# Minibinder variants against a SUF system NifU family protein

The target was a bacterial SUF system NifU family Fe-S cluster assembly protein.

Target sequence: MSSALDDMYREVILDHYRAPRGKKPLEKTDITSTGHNPACGDELELDLAVEDGKVAGVHVDCKGCAISTASASMLAETVKGMPLDDAIRLAEAVRKMLKGEEVELPEDLGDLEALKGVRQFPVRIKCALLAWLTLIEGMKRYRDGQTDTAGTVVSTEQDEPTTT

Starting binder sequence: GESVEEKGKRILRRMLKALGVTSEDEIYFYQEEFSETYDAFIKGEASEKELRNALEFAFNHYAPEYKDKEKIEEARRLLEELHNLVVEEKRQ

All structures and binding outcomes described here were predicted by a model rather than measured.

## Aspartate 25 to lysine

The first candidate changed aspartate 25 to lysine in the binder's second helix and ranked far worse than its parent, the starting design. Asp25 had formed a salt bridge with target Arg10 and touched Phe121, although it also lay near the target's acidic Asp6 and Asp7. The candidate could not be placed reliably. In this parent, lysine may have turned attraction to Arg10 into repulsion.

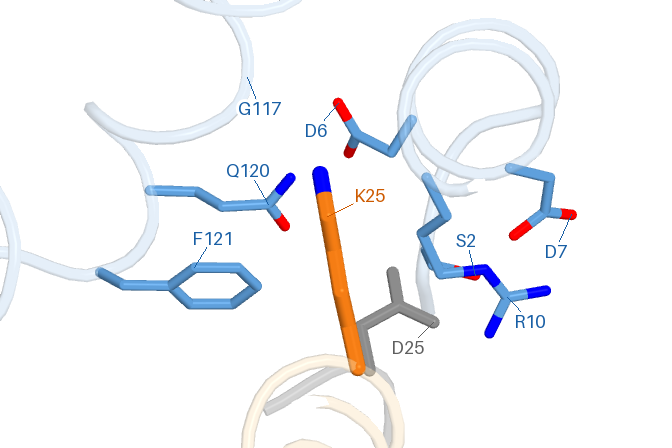
Aspartate 25 to lysine, laid onto the parent's pose, with the old side chain gray, the new one orange, and target residues including Asp6, Asp7, Arg10 and Phe121 blue. The close-ups each come from a single predicted structure, whose polar contacts are dashed; some don't hold up in repeat predictions, and the text doesn't count them.

## Aspartate 25 to alanine

Changing aspartate 25 to alanine ranked worse, a smaller setback than lysine. Again no dependable binding mode emerged. Alanine could not keep the salt bridge to target Arg10 but added no positive charge, which may explain the milder penalty.

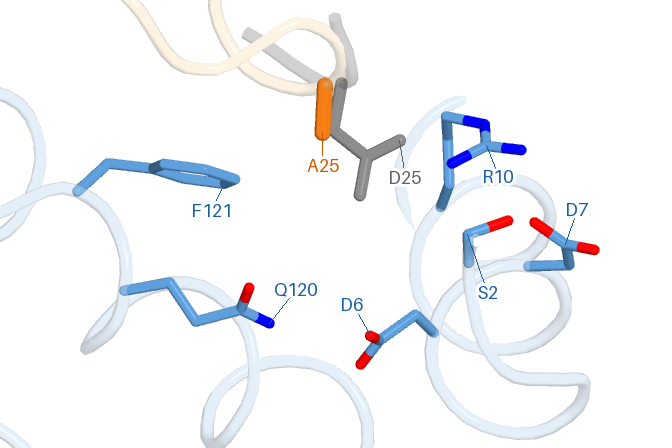
Aspartate 25 to alanine, near target Asp6, Asp7, Arg10 and Phe121.

## Asparagine 60 to methionine

In the third helix, mutating asparagine 60 to methionine gave a far worse ranking. Asn60 had rested against Cys40 in a target loop, whereas the candidate's placement was uncertain. A longer, nonpolar side chain may have fitted poorly beside that loop.

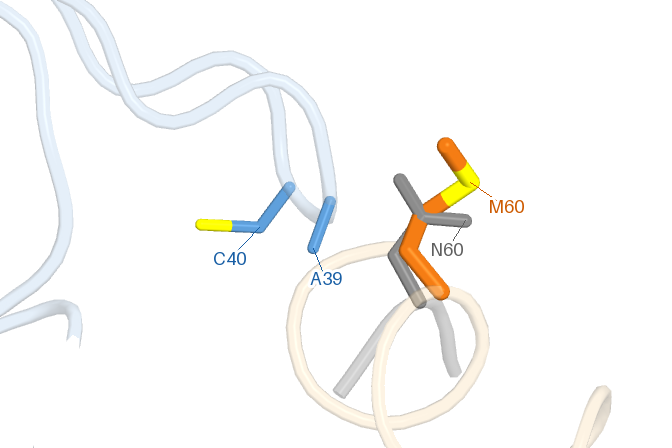
Asparagine 60 to methionine, laid onto the parent's pose beside target Ala39 and Cys40.

## Phenylalanine 57 to tryptophan and glutamate 65 to arginine

This candidate combined phenylalanine 57 to tryptophan with glutamate 65 to arginine, both in the third helix, and ranked far worse. Phe57 had covered target Cys40, Gly64 and Cys65, while binder Glu65 had no consistent partner on the target. No reliable complex was predicted. The larger ring may have crowded the target's loops, but its effect could not be separated from the charge reversal.

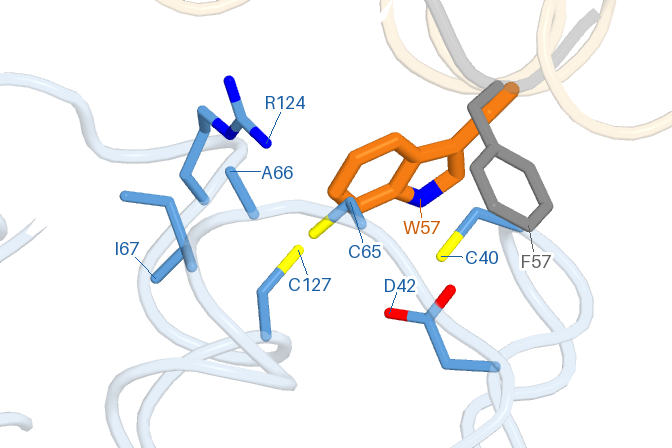
Phenylalanine 57 to tryptophan, laid onto the parent's pose near target Cys40, Asp42, Cys65 and Arg124.

## Phenylalanine 57 to isoleucine

With phenylalanine 57 changed to isoleucine, the design ranked better. Where the ring had spanned target Cys40, Gly64 and Cys65, isoleucine touched only Cys65. Broader contact was therefore not necessarily an advantage, and a compact hydrophobic group perhaps sat more comfortably against these loops. This candidate became the parent.

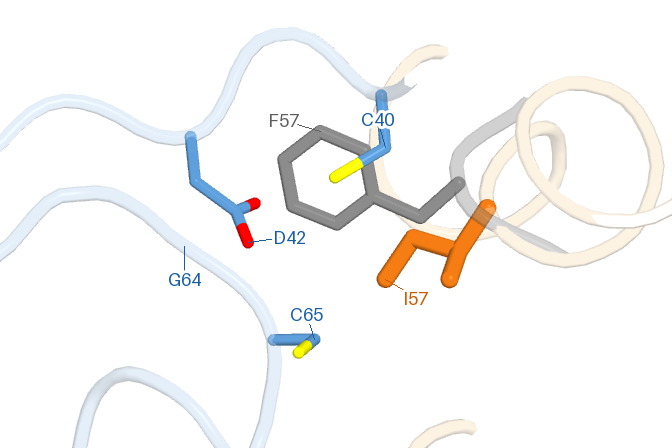
Phenylalanine 57 to isoleucine, with target Cys40, Asp42, Gly64 and Cys65.

## Tyrosine 28 to glutamine and asparagine 60 to tyrosine

Pairing tyrosine 28 to glutamine with asparagine 60 to tyrosine ranked far worse. In the parent, Tyr28 of the second helix lay against target Arg10 and Leu14, and Asn60 grazed target Ala39 and Cys40. The candidate had no well-defined position on the target. Removing a ring from one patch, adding one at the other, or both could have been responsible.

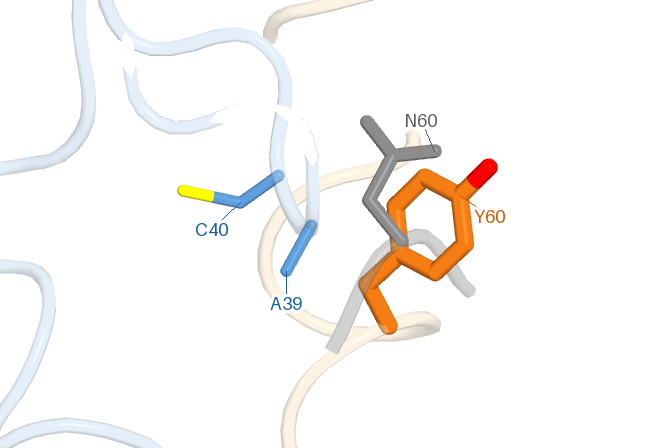
Asparagine 60 to tyrosine, beside target Ala39 and Cys40.

## Glutamate 26 to tryptophan

The mutation of glutamate 26 to tryptophan, in the second helix, ranked far worse. Glu26 had leaned on target Phe121. Although an aromatic partner might seem suited to phenylalanine, the prediction gave no trustworthy arrangement. The indole may have been too bulky, or the negative charge may have mattered.

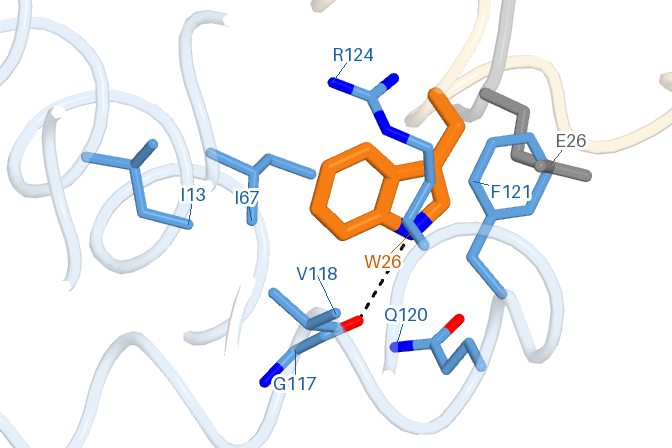
Glutamate 26 to tryptophan, near target Gln120, Phe121 and Arg124.

## Tyrosine 30 to aspartate

Changing tyrosine 30 to aspartate in the second helix left the ranking about level. Packing against target Arg124 gave way to a salt bridge with it, while binder Ile57 reached target Gly64 and binder His61 reached target Cys65. The cost of stripping water from the charged groups may have offset these gains. The parent was retained.

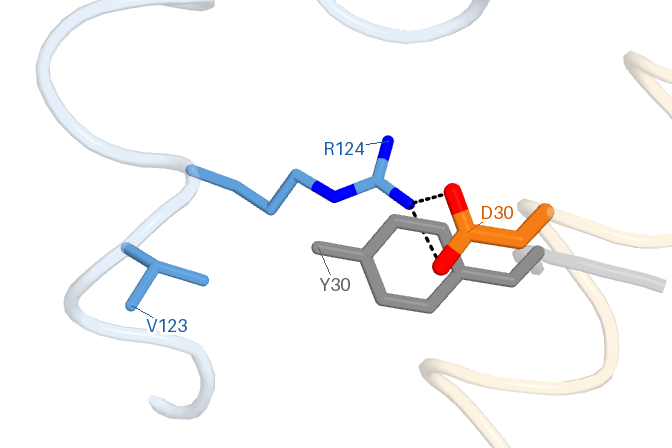
Tyrosine 30 to aspartate, with target Val123 and Arg124.

## Aspartate 25 to methionine and histidine 61 to glutamate

A far worse ranking followed when aspartate 25 to methionine was combined with histidine 61 to glutamate. Asp25 had paired with target Arg10, and His61, on the third helix, had nestled among target Cys40, Val123 and Arg124. The new contacts could not be assigned with confidence. Losing either the salt bridge or the histidine ring was a plausible cause.

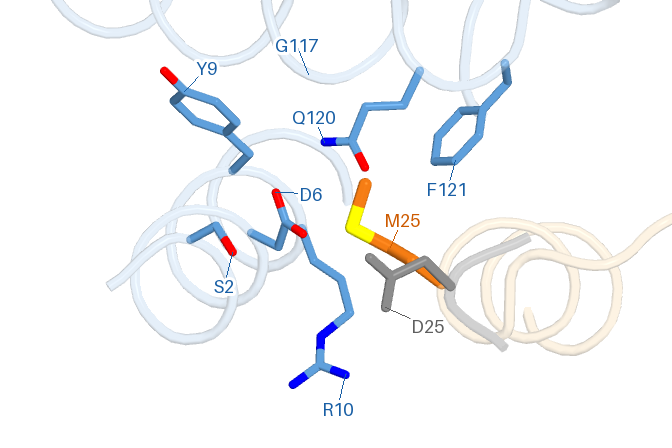
Aspartate 25 to methionine, near target Asp6, Arg10 and Phe121.

## Tyrosine 28 to arginine

On its own, tyrosine 28 to arginine ranked far worse. The tyrosine had lain against Arg10 and Leu14 on a target helix, and without it the binder found no convincing placement. Arginine removed the aromatic surface and probably brought a like charge close to Arg10.

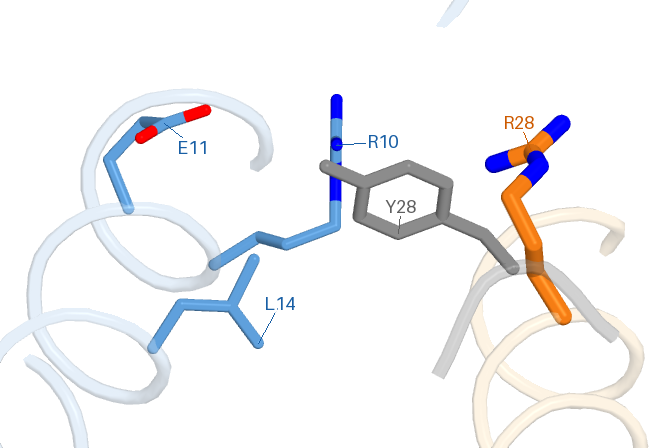
Tyrosine 28 to arginine, with target Arg10, Glu11 and Leu14.

## Aspartate 25 to tyrosine and glutamate 36 to arginine

The candidate carrying aspartate 25 to tyrosine and glutamate 36 to arginine ranked about the same as the parent. Tyr25 gave up the salt bridge but packed against target Asp6, Arg10 and Phe121. Farther along the second helix, Arg36 kept glutamate's contact with target Tyr17 but lost its pairing with Arg18. New packing may have compensated for the lost charge pairs, though neither mutation was tested alone. Neither was carried forward.

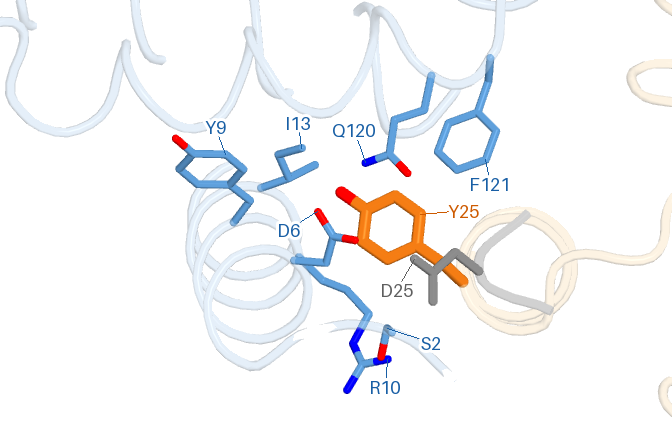
Aspartate 25 to tyrosine, near target Asp6, Arg10 and Phe121.

## Histidine 61 to lysine

Mutating histidine 61 to lysine made the design rank worse. The histidine's contacts with target Cys40, Val123 and Arg124 disappeared, leaving a positive charge near Arg124. Lost packing and repulsion probably outweighed gains elsewhere, where binder Asp25 hydrogen-bonded to target Tyr9 and binder Glu26 formed a salt bridge with Arg124.

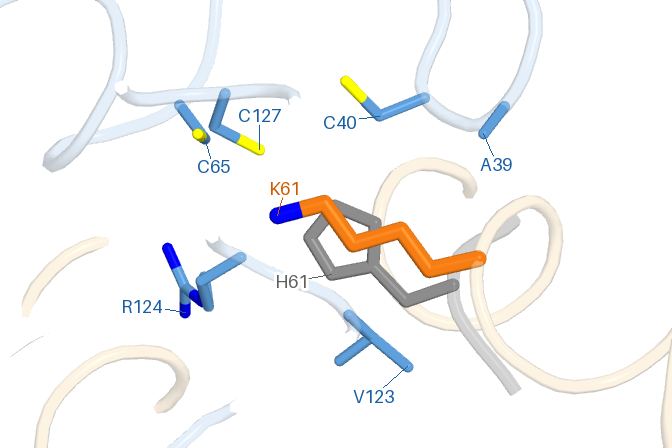
Histidine 61 to lysine, among target Cys40, Val123, Arg124 and Cys127.

## Tyrosine 30 to asparagine

The mutation of tyrosine 30 to asparagine ranked far better. Asn30 only brushed target Arg124, against which the tyrosine had packed, so its own contact explained little. Elsewhere, binder Phe29 reached Arg124, and binder Thr37 gained a hydrogen bond to target Tyr17. Binder Asp25 moved away from target Asp6 and bonded to the backbone of Ser2. Binder Tyr28 lost contact with target Leu14, and binder Glu32 lost its salt bridge to target Arg18.

A smaller side chain may have let the helix settle differently. Since the similarly sized aspartate had brought no gain, the neutral amide seemed to matter too. This candidate became the parent, retaining Ile57.

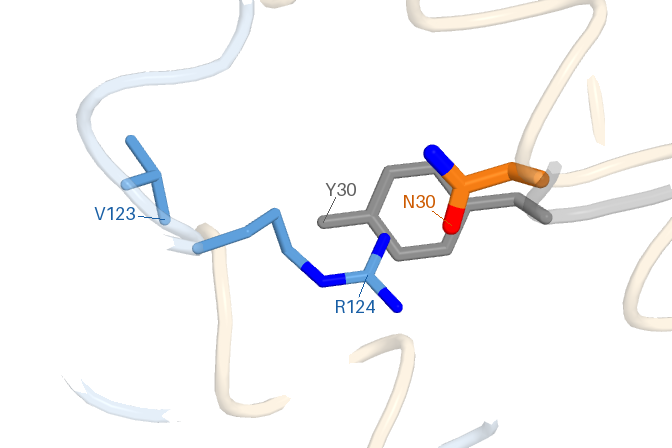
Tyrosine 30 to asparagine, with target Val123 and Arg124.

## Phenylalanine 29 to aspartate

With phenylalanine 29 changed to aspartate, the candidate ranked far worse. From the second helix, the ring had contacted target Arg10, Ile13, Leu14, Ile67, Phe121 and Arg124. No reliable complex remained, probably because a short, charged side chain could not fill this largely hydrophobic site.

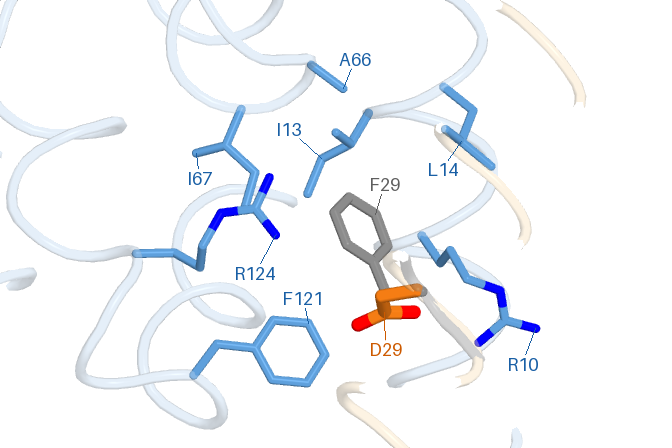
Phenylalanine 29 to aspartate, laid onto the parent's pose among target Ile13, Leu14, Ile67 and Phe121.

## Glutamate 26 to lysine

The charge reversal of glutamate 26 to lysine ranked far worse. Glu26 had touched target Phe121, and the candidate's binding mode was unresolved. That contact alone did not explain the result, but the penalties for both tryptophan and lysine suggested that an acid suited this region near target Arg124.

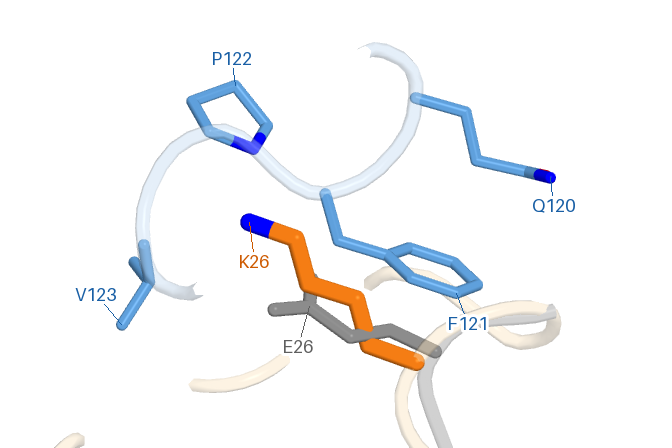
Glutamate 26 to lysine, laid onto the parent's pose beside target Gln120, Phe121, Pro122 and Val123.

## Aspartate 25 to lysine and histidine 61 to glycine

Together, aspartate 25 to lysine and histidine 61 to glycine ranked far worse. Position 25 exchanged contacts with target Met1 and Ser2 for a salt bridge with Asp6. His61 had packed against target Cys40, Cys65, Arg124 and Cys127, whereas glycine merely skimmed Val123. The lost packing and glycine's tendency to destabilize helices offered a likely explanation, although the mutations were not separated in this parent.

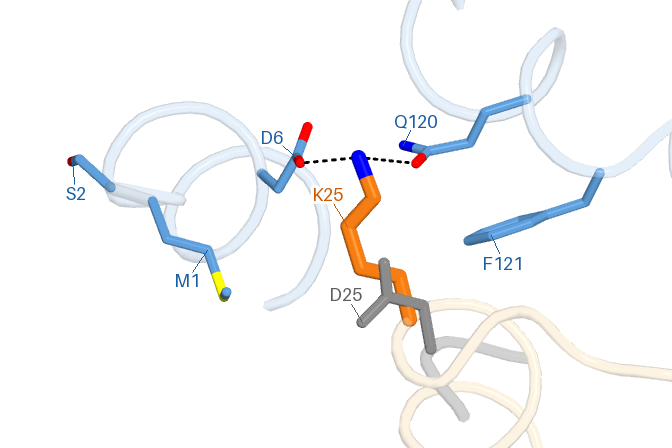
Aspartate 25 to lysine, near target Met1, Ser2 and Asp6.

## Glutamate 32 to asparagine

Changing glutamate 32 to asparagine in the second helix gave a far worse ranking. Glu32 had only lightly touched target Arg10 and Leu14, while Asn32 packed against Leu14 and hydrogen-bonded to Arg18. Binder Asp25 and Glu26 gained salt bridges to target Arg10 and Arg124, respectively, and binder Tyr28 regained Leu14.

However, the binder lost the links from Asp25, Phe29 and Thr37 to target Ser2, Arg124 and Tyr17, respectively. These had all appeared with Asn30, suggesting that the mutation undid a favorable seating of the helix.

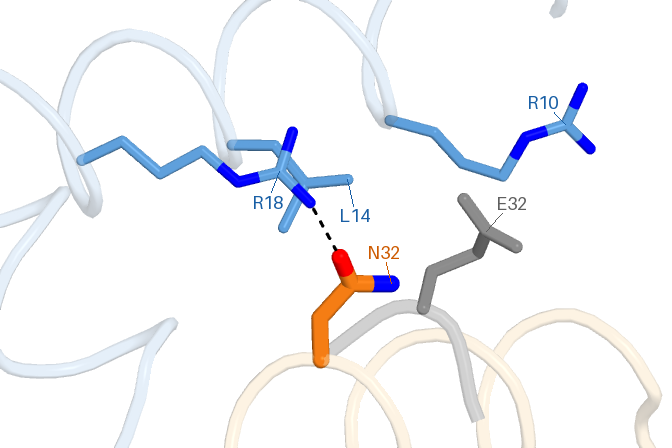
Glutamate 32 to asparagine, with target Arg10, Leu14 and Arg18.

## Aspartate 25 to lysine and glutamate 36 to valine

Combining aspartate 25 to lysine with glutamate 36 to valine ranked better, and both mutations were kept. Lys25 replaced contacts to target Met1 and Ser2 with a salt bridge to Asp6. Val36 gave up glutamate's salt bridge to target Arg18 but packed against both Tyr17 and Arg18.

Neither mutation could be credited alone. Lysine had ranked far worse in the starting design, but in this parent Asp25 no longer paired with target Arg10, so replacing it may have cost less.

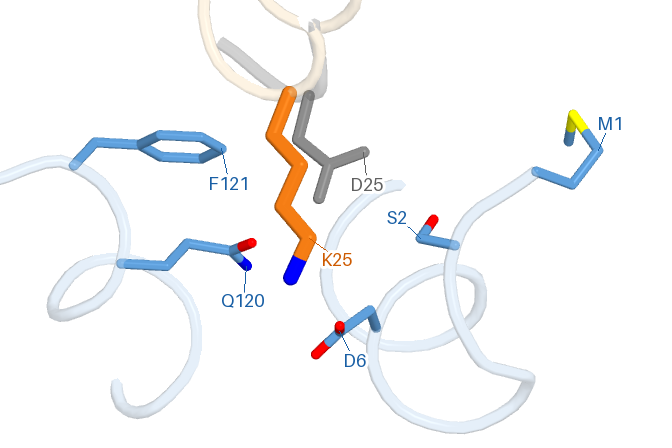
Aspartate 25 to lysine, with target Met1, Ser2, Asp6 and Phe121.

## The design with Lys25, Asn30, Val36 and Ile57

This last candidate was the best overall. It ranked far better than the starting design, and its interface was predicted with confidence.

Final binder sequence: GESVEEKGKRILRRMLKALGVTSEKEIYFNQEEFSVTYDAFIKGEASEKELRNALEIAFNHYAPEYKDKEKIEEARRLLEELHNLVVEEKRQ

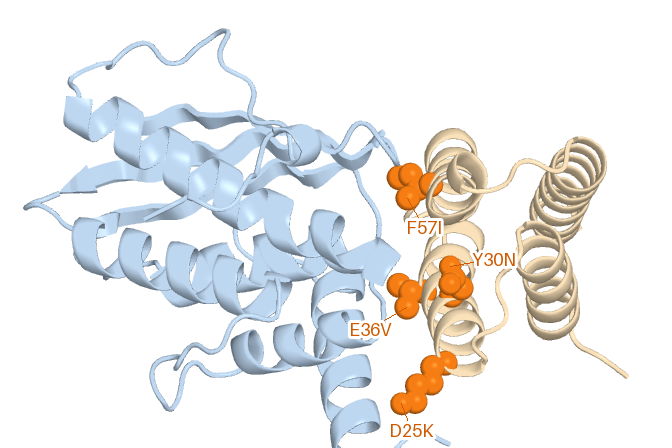
The whole final complex, with the target pale blue, the binder pale orange, and side chains that differ from the start as orange spheres.

## What the predictions favored for this target

The modelled interface centered on the binder's second helix. The predictions favored aromatic Phe29 in the hydrophobic site around target Ile13, Ile67 and Phe121, aromatic Tyr28 against target Arg10, and glutamates at binder positions 26 and 32. Position 30 did best with a small neutral amide, which hydrogen-bonded to target Arg124 in the final complex. Binder Glu33 paired with that arginine and binder Thr37 bonded to target Tyr17, though neither was varied. Lysine at 25 and nonpolar valine at 36 were favored together, with Asn30 and Ile57 already present.

On the third helix, the predictions favored compact, hydrophobic Ile57, small, polar Asn60 and the ring of His61 against the target's cysteines. Changes to avoid included larger side chains at 26 or 60, positive charge at 26, 28 or 61, an acid at 29, and asparagine at 32. An added salt bridge did not by itself ensure a better ranking, and its value appeared to depend on the packing around it.